The target is the ribosomal subunit interface protein from Candidatus Woesebacteria, possibly a single domain of it.

Target sequence: MKIDIKTKDLEITEYIQKLVQKKLVSKIDRVTKNLTDDEKKATLRLKKRSRWGFRVNLSMWLPGKHHIFSEEIHKDLQSALVNLREEVISQIKEYKEKHNK

Starting binder sequence: GFREFRRALRELQQYAYTMTEAELQALLERNVAGLGEHADRLRRLVEGLKAVAERRALLSPDQAEDETDNLLIPEQEYVRRYRRAHQ

Modelled complex:
């Protein structure tokens, strides 16, 4: 997939990029392997919250102008990404049932 | 049902940070009939968000954002738990 990672109050490190690839991108690609990277474009927004934890959200577009959005807030970044993945994959499965993909 | 609740929550996750009280009320009214057992949750969430919207001018941007996040967190947990319970 094509993913644009945007951050606020958080630096994009090699660790974060690898974490996003492992916990989110690779799993989304596995359930969308029939789509080209241009057919699964997403923006991932990561923010370190002022008092505690992280907010992560994903905006993703699939063929047929289908929009997927999810947001998760959690005390640690890995858990936020895993929770986000679960909701995004749930929405992808609903999309595939409707489009028989 | 649950899908309708999740759609409403998704819209709030995207836009509640800047929605007016009137917009929040309109979201509730167009969604509540289809929610079944989830209607009370959405109703309570929207009332909390309306209270934040009413006071938004008195809060710093970070404070308003944090209060909105805090209202959304239990609903994110609810969706995750409901989905796992009905797999």

Nothing here was measured in a laboratory: the structures are computed, and each effect is called from a structure prediction model's own confidence in the interface.

Q: If the double swap Arg10 to Ala and Asn70 to Asp were adopted in the starting binder, would it be worth keeping for binding purposes?

A: Yes, predicted binding improves, and both swaps are carried forward. On helix 1, Arg10 lies against the target's Phe69 and Gln91 and hydrogen-bonds to Gln91; Ala10 keeps only a slight touch on Phe69. On helix 4, Asn70 has little contact with the target's Arg49, whereas Asp70 forms a salt bridge with the target's Arg51. A negative side chain plausibly suits this arginine-rich loop, but the swaps come together, so neither can claim the gain.

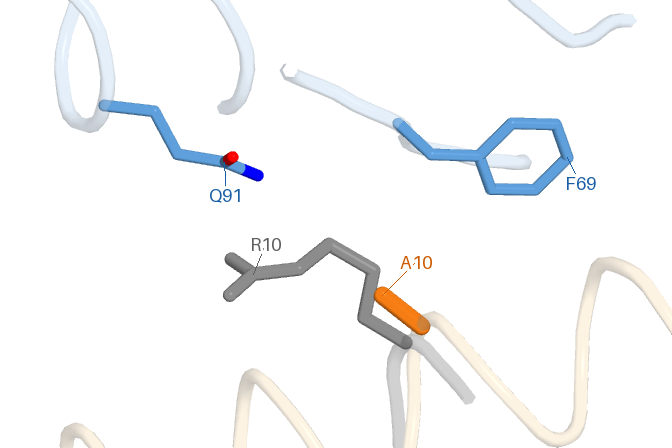
Arg10 to Ala in close-up, with the old side chain gray, the new one orange and the target's Phe69 and Gln91 blue. In every panel, a dashed line is a polar contact in that particular model; the discussion ignores those that don't recur across predictions.

Q: For my report I need a short answer, if you would be so kind: what is the expected effect of Arg3 to Lys plus Arg80 to Glu on binding?

A: Expected to diminish binding, by a large margin; the running best stays. Before the change, Arg80 on helix 4 pairs with the target's Glu72 and rests on its Asn83, while Arg3 on helix 1 lies along the target's Glu94, with the like-charged Lys98 nearby. Afterwards the model finds no placement it trusts, so there are no new contacts to read. Glu80 would put a negative charge where a positive one had met Glu72, a likely problem, though the pair leaves each swap's share unknown.

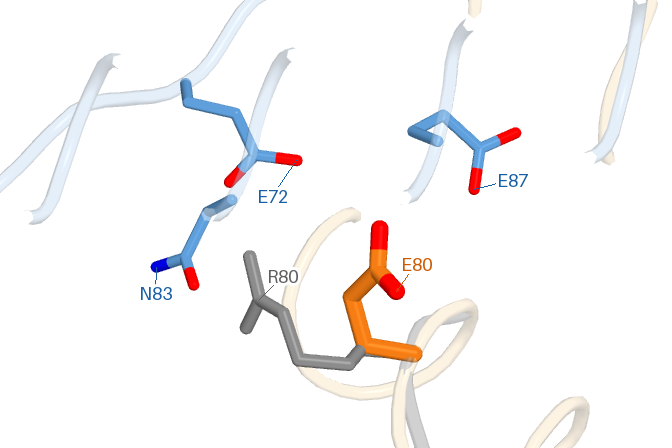
Arg80 to Glu, with the variant laid onto the earlier design's pose and the target's Glu72, Asn83 and Glu87 drawn.

Q: Compare the Gly48 to Glu variant with the running best: which is predicted to bind the target more tightly?

A: The Gly48 to Glu variant, by a plain margin, and it becomes the running best. Yet residue 48, on helix 3, has no steady contact with the target either before or after. Elsewhere, the binder's Asp69 now rests against the target's Arg55, while Gln76 loses a hydrogen bond to the target's Glu72. These small shifts don't explain the predicted gain.

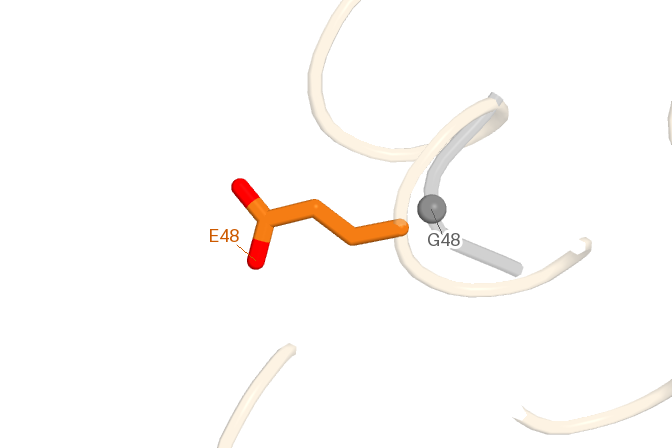
Gly48 to Glu in close-up; no target residue is close enough to be drawn.

Q: If Arg83 to Lys were adopted, would it be worth keeping for binding purposes?

A: No, predicted binding declines, and the swap is dropped. Arg83, on helix 4, forms salt bridges with the target's Glu86 and Glu87 and lies against Glu86 and Ser90. Lys83 keeps only the Glu87 salt bridge, and the neighboring Arg84 loses its own pairing with Glu86. Both side chains are positive, so charge alone seems insufficient here; arginine's broader charged group probably serves two glutamates better.

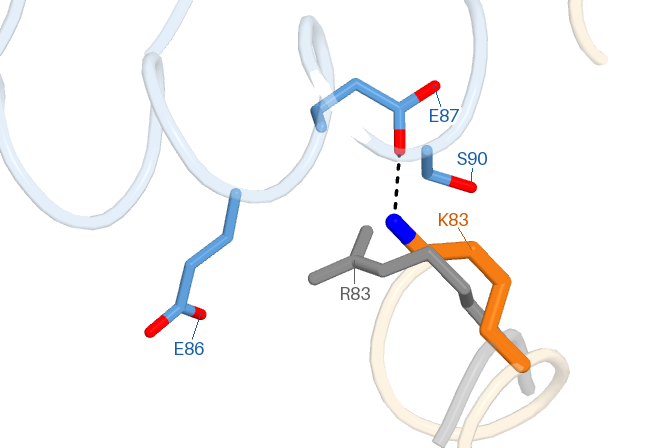
Arg83 to Lys in close-up, with the target's Glu86, Glu87 and Ser90.

Q: For the same report, what is the expected effect of Glu65 to Gln on binding?

A: Expected to diminish binding, and strongly; Glu65 stays. This helix 4 residue forms salt bridges with the target's Lys47 and Arg55. Gln65 is nearly the same size and still reaches both, hydrogen-bonding to Lys47 and resting on Arg55, but it has no charge. Losing the negative charge between two positive residues is the likely reason for the drop.

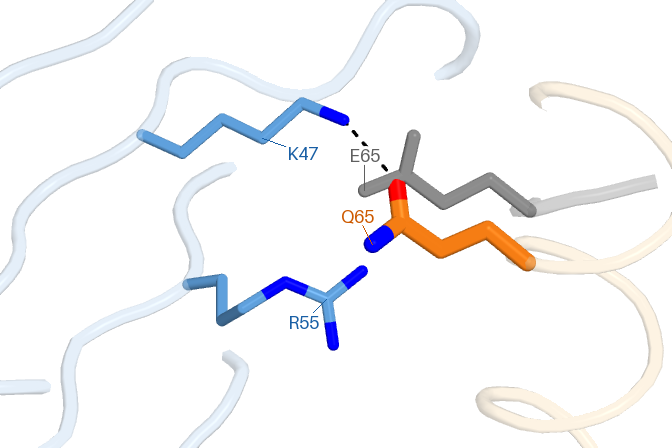
Glu65 to Gln in close-up, with the target's Lys47 and Arg55.

Q: Compare the Arg3 to Ala plus Asp66 to Glu variant with the running best: which is predicted to bind more tightly?

A: Neither; they look about equivalent in the predictions, so the running best is kept. Arg3 gives up a salt bridge with the target's Glu94, and Ala3 has no steady contact. On helix 4, Asp66 pairs with the target's Arg49 and hydrogen-bonds to the backbone of Arg51. Glu66 forms salt bridges with both arginines and a hydrogen bond to Ser50. Keeping the acid probably preserves much of this contact, though a loss at one position could be hiding a gain at the other.

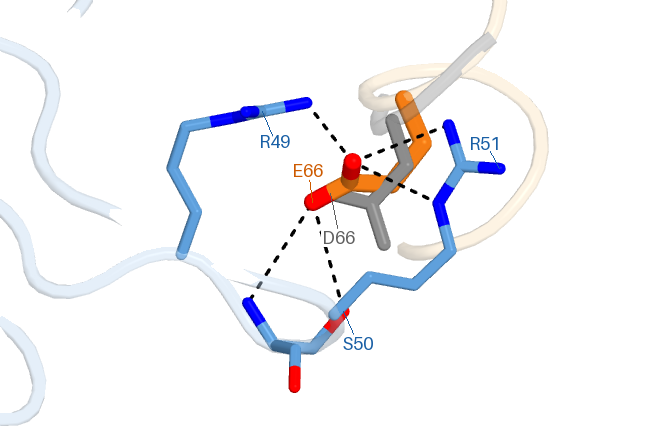
Asp66 to Glu in close-up, with the target's Arg49, Ser50 and Arg51.

Q: If Arg3 to Ala and Gln13 to His were adopted together, would they be worth keeping for binding purposes?

A: No, predicted binding falls sharply, and neither swap is kept. Ala3 again lacks the salt bridge with the target's Glu94. Gln13, on helix 1, hydrogen-bonds to the backbone of the target's Glu71; His13 stays close, touching Phe69 and Glu71, but bonds to Glu71 without that backbone link. Asp70 also loses its salt bridge with the target's Arg49. The damage can't be assigned to one swap, though losing the backbone link may contribute.

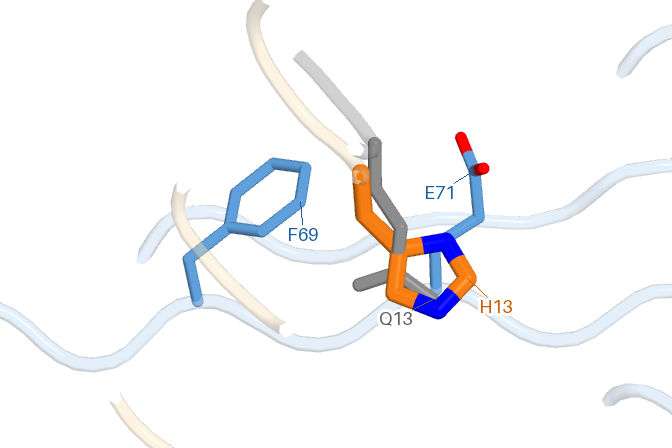
Gln13 to His in close-up, with the target's Phe69 and Glu71.

Q: A short answer again, please: what is the expected effect of Asp70 to Arg on binding?

A: Expected to have almost no effect, so the running best keeps Asp70. That is surprising from the contacts: Asp70 forms salt bridges with the target's Arg49 and Arg51, and Arg70 has no steady contact at all. Arg70 perhaps avoids a penalty by staying clear of those like-charged residues. Whatever the cause, the Asp70 salt bridges appear to add little to the prediction.

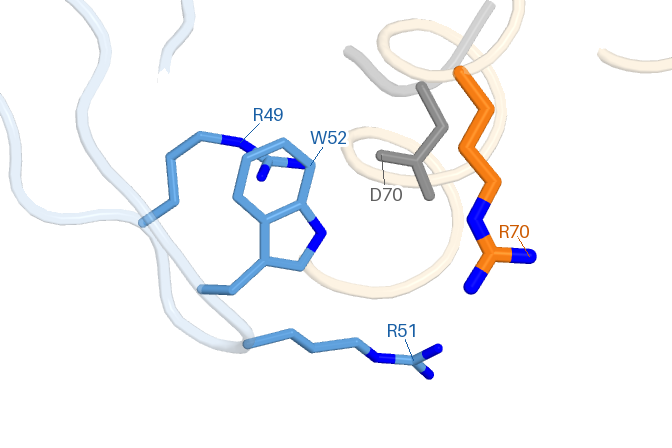
Asp70 to Arg in close-up, with the target's Arg49, Arg51 and Trp52.

Q: Compare the Tyr17 to Arg variant with the running best: which is predicted to bind the target more tightly?

A: The Tyr17 to Arg variant, plainly, and it becomes the running best. Tyr17 sits in a loop and only grazes the target's Arg55 and Glu71. Arg17 forms a salt bridge with Glu71 and lies against Arg55, despite sharing its charge. The new pairing with Glu71 probably outweighs that like-charge contact. Gln76 also regains its hydrogen bond to the target's Glu72.

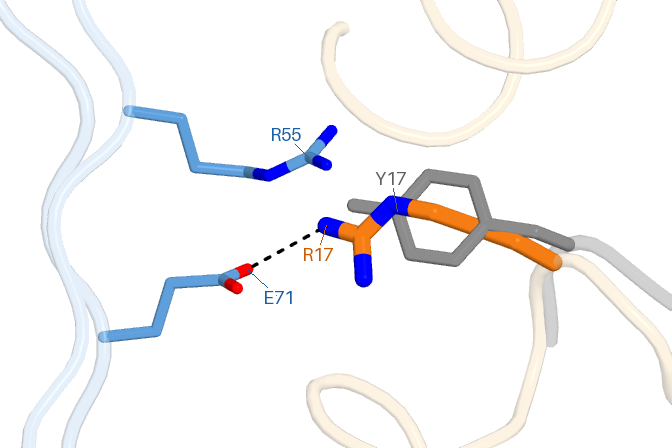
Tyr17 to Arg in close-up, with the target's Arg55 and Glu71.

Q: If Arg83 to Gln were adopted, would it be worth keeping for binding purposes?

A: No, predicted binding declines severely, and Arg83 stays. Its salt bridges with the target's Glu86 and Glu87 give way to a single hydrogen bond from Gln83 to Glu87. Gln83 is polar but uncharged, which likely makes it a poor match for two acids. Lys83, which kept one salt bridge, had a milder predicted loss.

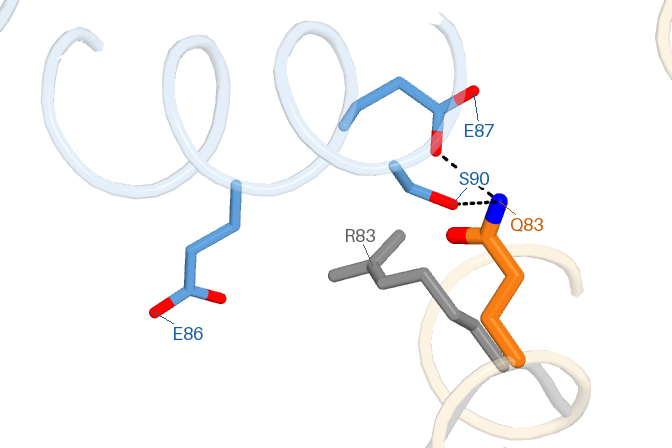
Arg83 to Gln in close-up, with the target's Glu86, Glu87 and Ser90.

Q: And for the report, what is the expected effect of Arg80 to Tyr on binding?

A: Expected to diminish binding greatly; the swap is rejected. Arg80 pairs with the target's Glu72 and rests on Asn83. Tyr80 loses both contacts and merely brushes Glu86, while nearby Arg83 loses its contacts with Glu86. An uncharged aromatic ring can't replace the salt bridge, which is probably much of the problem.

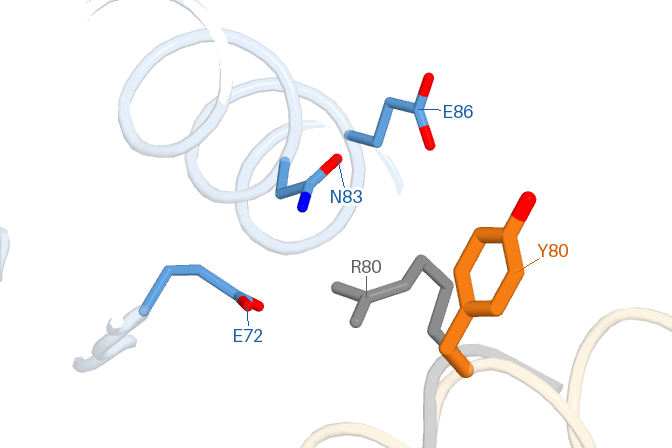
Arg80 to Tyr in close-up, with the target's Glu72, Asn83 and Glu86.

Q: Compare the Gln13 to Phe plus Arg83 to Leu variant with the running best: which is predicted to bind more tightly?

A: The running best, by a wide margin, so it remains in place. Phe13 still rests on the target's Glu71 but loses the hydrogen bond to its backbone. Leu83 has no steady contact where Arg83 had paired with Glu86 and Glu87. Both swaps trade polar side chains for greasy ones that can't make those bonds, a likely handicap, but their separate costs are unknown.

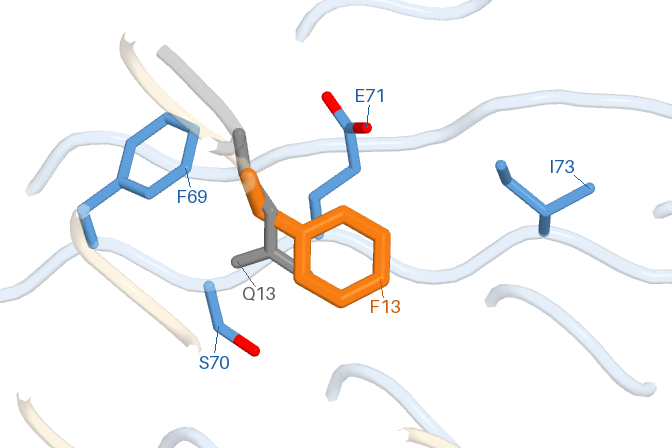
Gln13 to Phe in close-up, with the target's Phe69, Ser70, Glu71 and Ile73.

Q: If Arg3 to His and Gln14 to Tyr were adopted, would they be worth keeping for binding purposes?

A: No, predicted binding drops steeply, and both are discarded. Arg3 had paired with the target's Glu94, and Gln14, on helix 1, had rested on Phe69. Neither replacement makes steady contact, and the whole binder shifts in its predicted pose. Tyr14's extra bulk may be hard to fit, but the pair doesn't reveal which swap causes the shift.

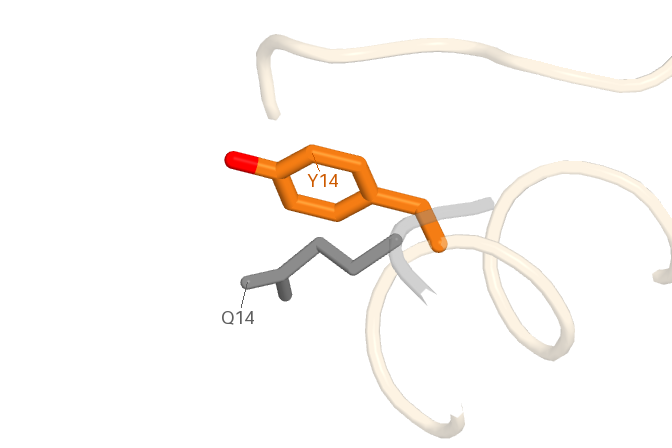
Gln14 to Tyr, with the old binder laid onto the new pose; no target residue is close enough to be drawn.

Q: Briefly once more: what is the expected effect of Ala10 to Thr plus Gln13 to Asp on binding?

A: Expected to diminish binding, by a large margin; the running best is unchanged. Ala10 makes only light contact with the target's Phe69, while Gln13 holds the backbone of Glu71. The variant has no reliable predicted placement, so its contacts can't be compared. Asp13 would bring a negative charge near Glu71, a plausible source of repulsion, but Thr10 isn't cleared of blame.

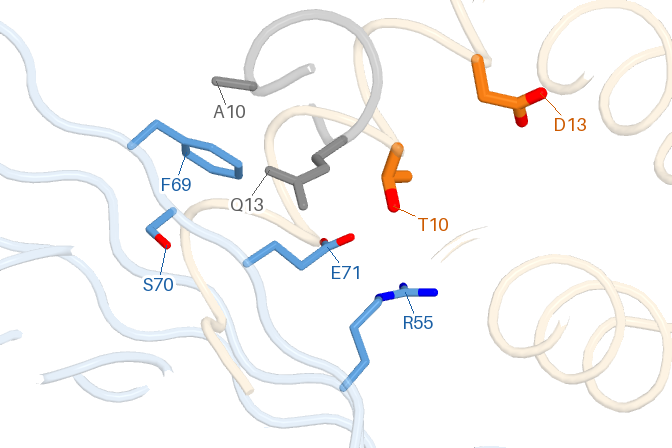
Ala10 to Thr and Gln13 to Asp, with the variant laid onto the earlier design's pose and the target's Arg55, Phe69, Ser70 and Glu71 drawn.

Q: Compare the Gln13 to Lys plus Gln76 to Arg variant with the running best: which is predicted to bind more tightly?

A: The running best, by far, and it stays. Lys13 retains the hydrogen bond to the backbone of the target's Glu71. On helix 4, Gln76 hydrogen-bonds to Glu72 and to the backbone of Ile73; Arg76 instead bonds to Glu71, through both a salt bridge and its backbone. Meanwhile Asp69 loses its salt bridge with the target's Arg49 and its contact with Arg55. New contacts near residue 76 evidently don't compensate, and the fall isn't traceable to either swap alone.

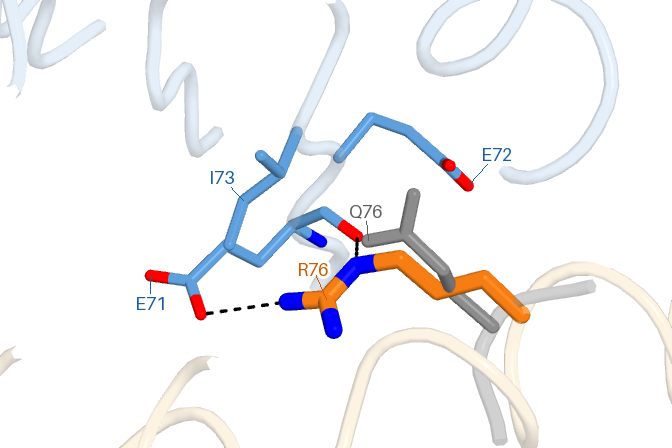
Gln76 to Arg in close-up, with the target's Glu71, Glu72 and Ile73.

Q: If Asp69 to Asn were adopted, would it be worth keeping for binding purposes?

A: No, predicted binding declines strongly, and Asp69 is retained. This helix 4 residue forms salt bridges with the target's Arg49 and Arg55, even with the like-charged Glu71 nearby. Asn69 is close in size but uncharged, and keeps only its contact with Ile73. The lost charge is the likely reason.

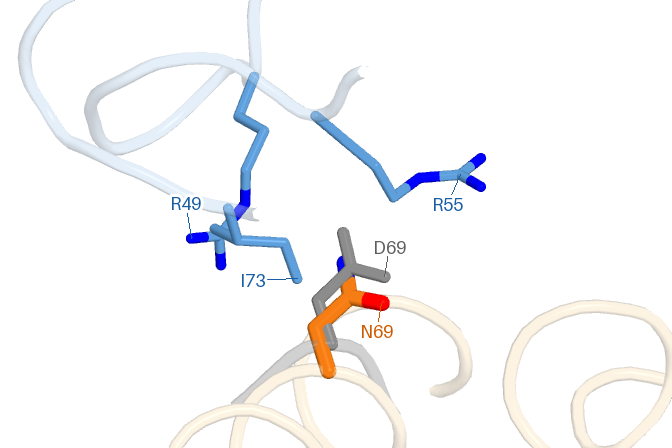
Asp69 to Asn in close-up, with the target's Arg49, Arg55 and Ile73.

Q: What, for the report, is the expected effect of Arg17 to Lys on binding?

A: Expected to diminish binding, heavily; Arg17 is kept. It pairs with the target's Glu71 and lies against Arg55, but with Lys17 the model no longer settles on a trustworthy pose. Since lysine is positive too, charge alone doesn't appear to be enough at this position. The contacts don't show why the fall is so large.

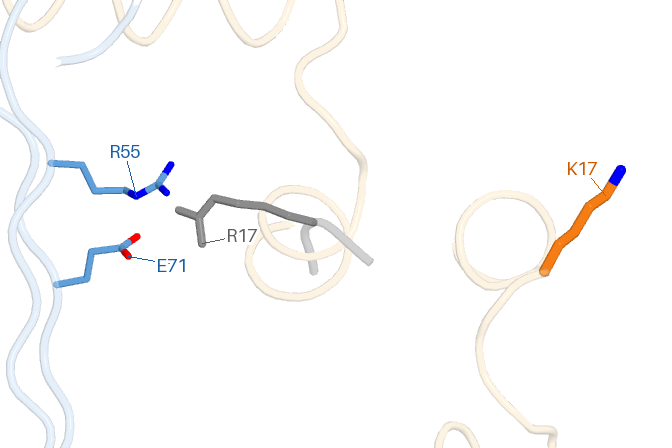
Arg17 to Lys, with the variant laid onto the earlier design's pose and the target's Arg55 and Glu71 drawn.

Q: Which design is the overall best?

A: The one carrying Arg10 to Ala, Asn70 to Asp, Gly48 to Glu and Tyr17 to Arg. It is predicted to be far better than the starting binder.

Final binder sequence: GFREFRRALAELQQYARTMTEAELQALLERNVAGLGEHADRLRRLVEELKAVAERRALLSPDQAEDETDDLLIPEQEYVRRYRRAHQ

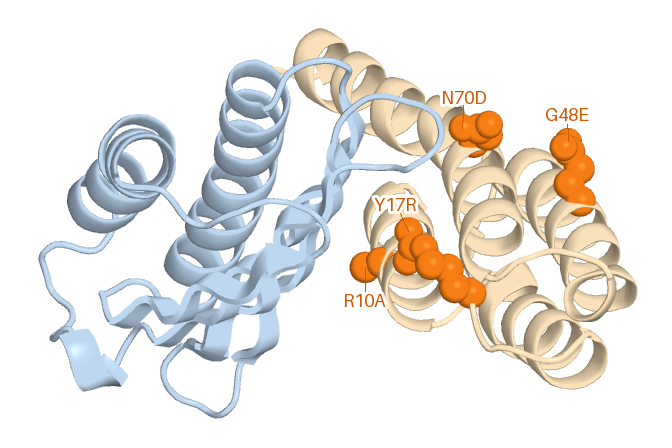
The whole final complex, with the target pale blue, the binder pale orange and the side chains that differ from the start shown as orange spheres.

Q: What does this target want from a binder?

A: The predictions favor matching its charged patches. Acids at binder positions 65 and 69 face the target's Lys47, Arg49 and Arg55, and even their uncharged look-alikes fare badly. Position 66 also seems to suit an acid, though Glu66 was only seen beside another swap. Arginines at 80 and 83 face the target's Glu72, Glu86 and Glu87; avoid neutral side chains there, and don't assume lysine can stand in at 83. At 17, arginine is favored over both tyrosine and lysine.

Gln13, which reaches the backbone of the target's Glu71, is best left alone: every variant there does much worse, but always alongside a second swap. Gln14 and Gln76 deserve similar, tentative caution. Positions 3 and 70 look more forgiving, position 3 less certainly because it never changes alone. Position 48 is a reminder that a predicted gain can come without any direct contact to explain it.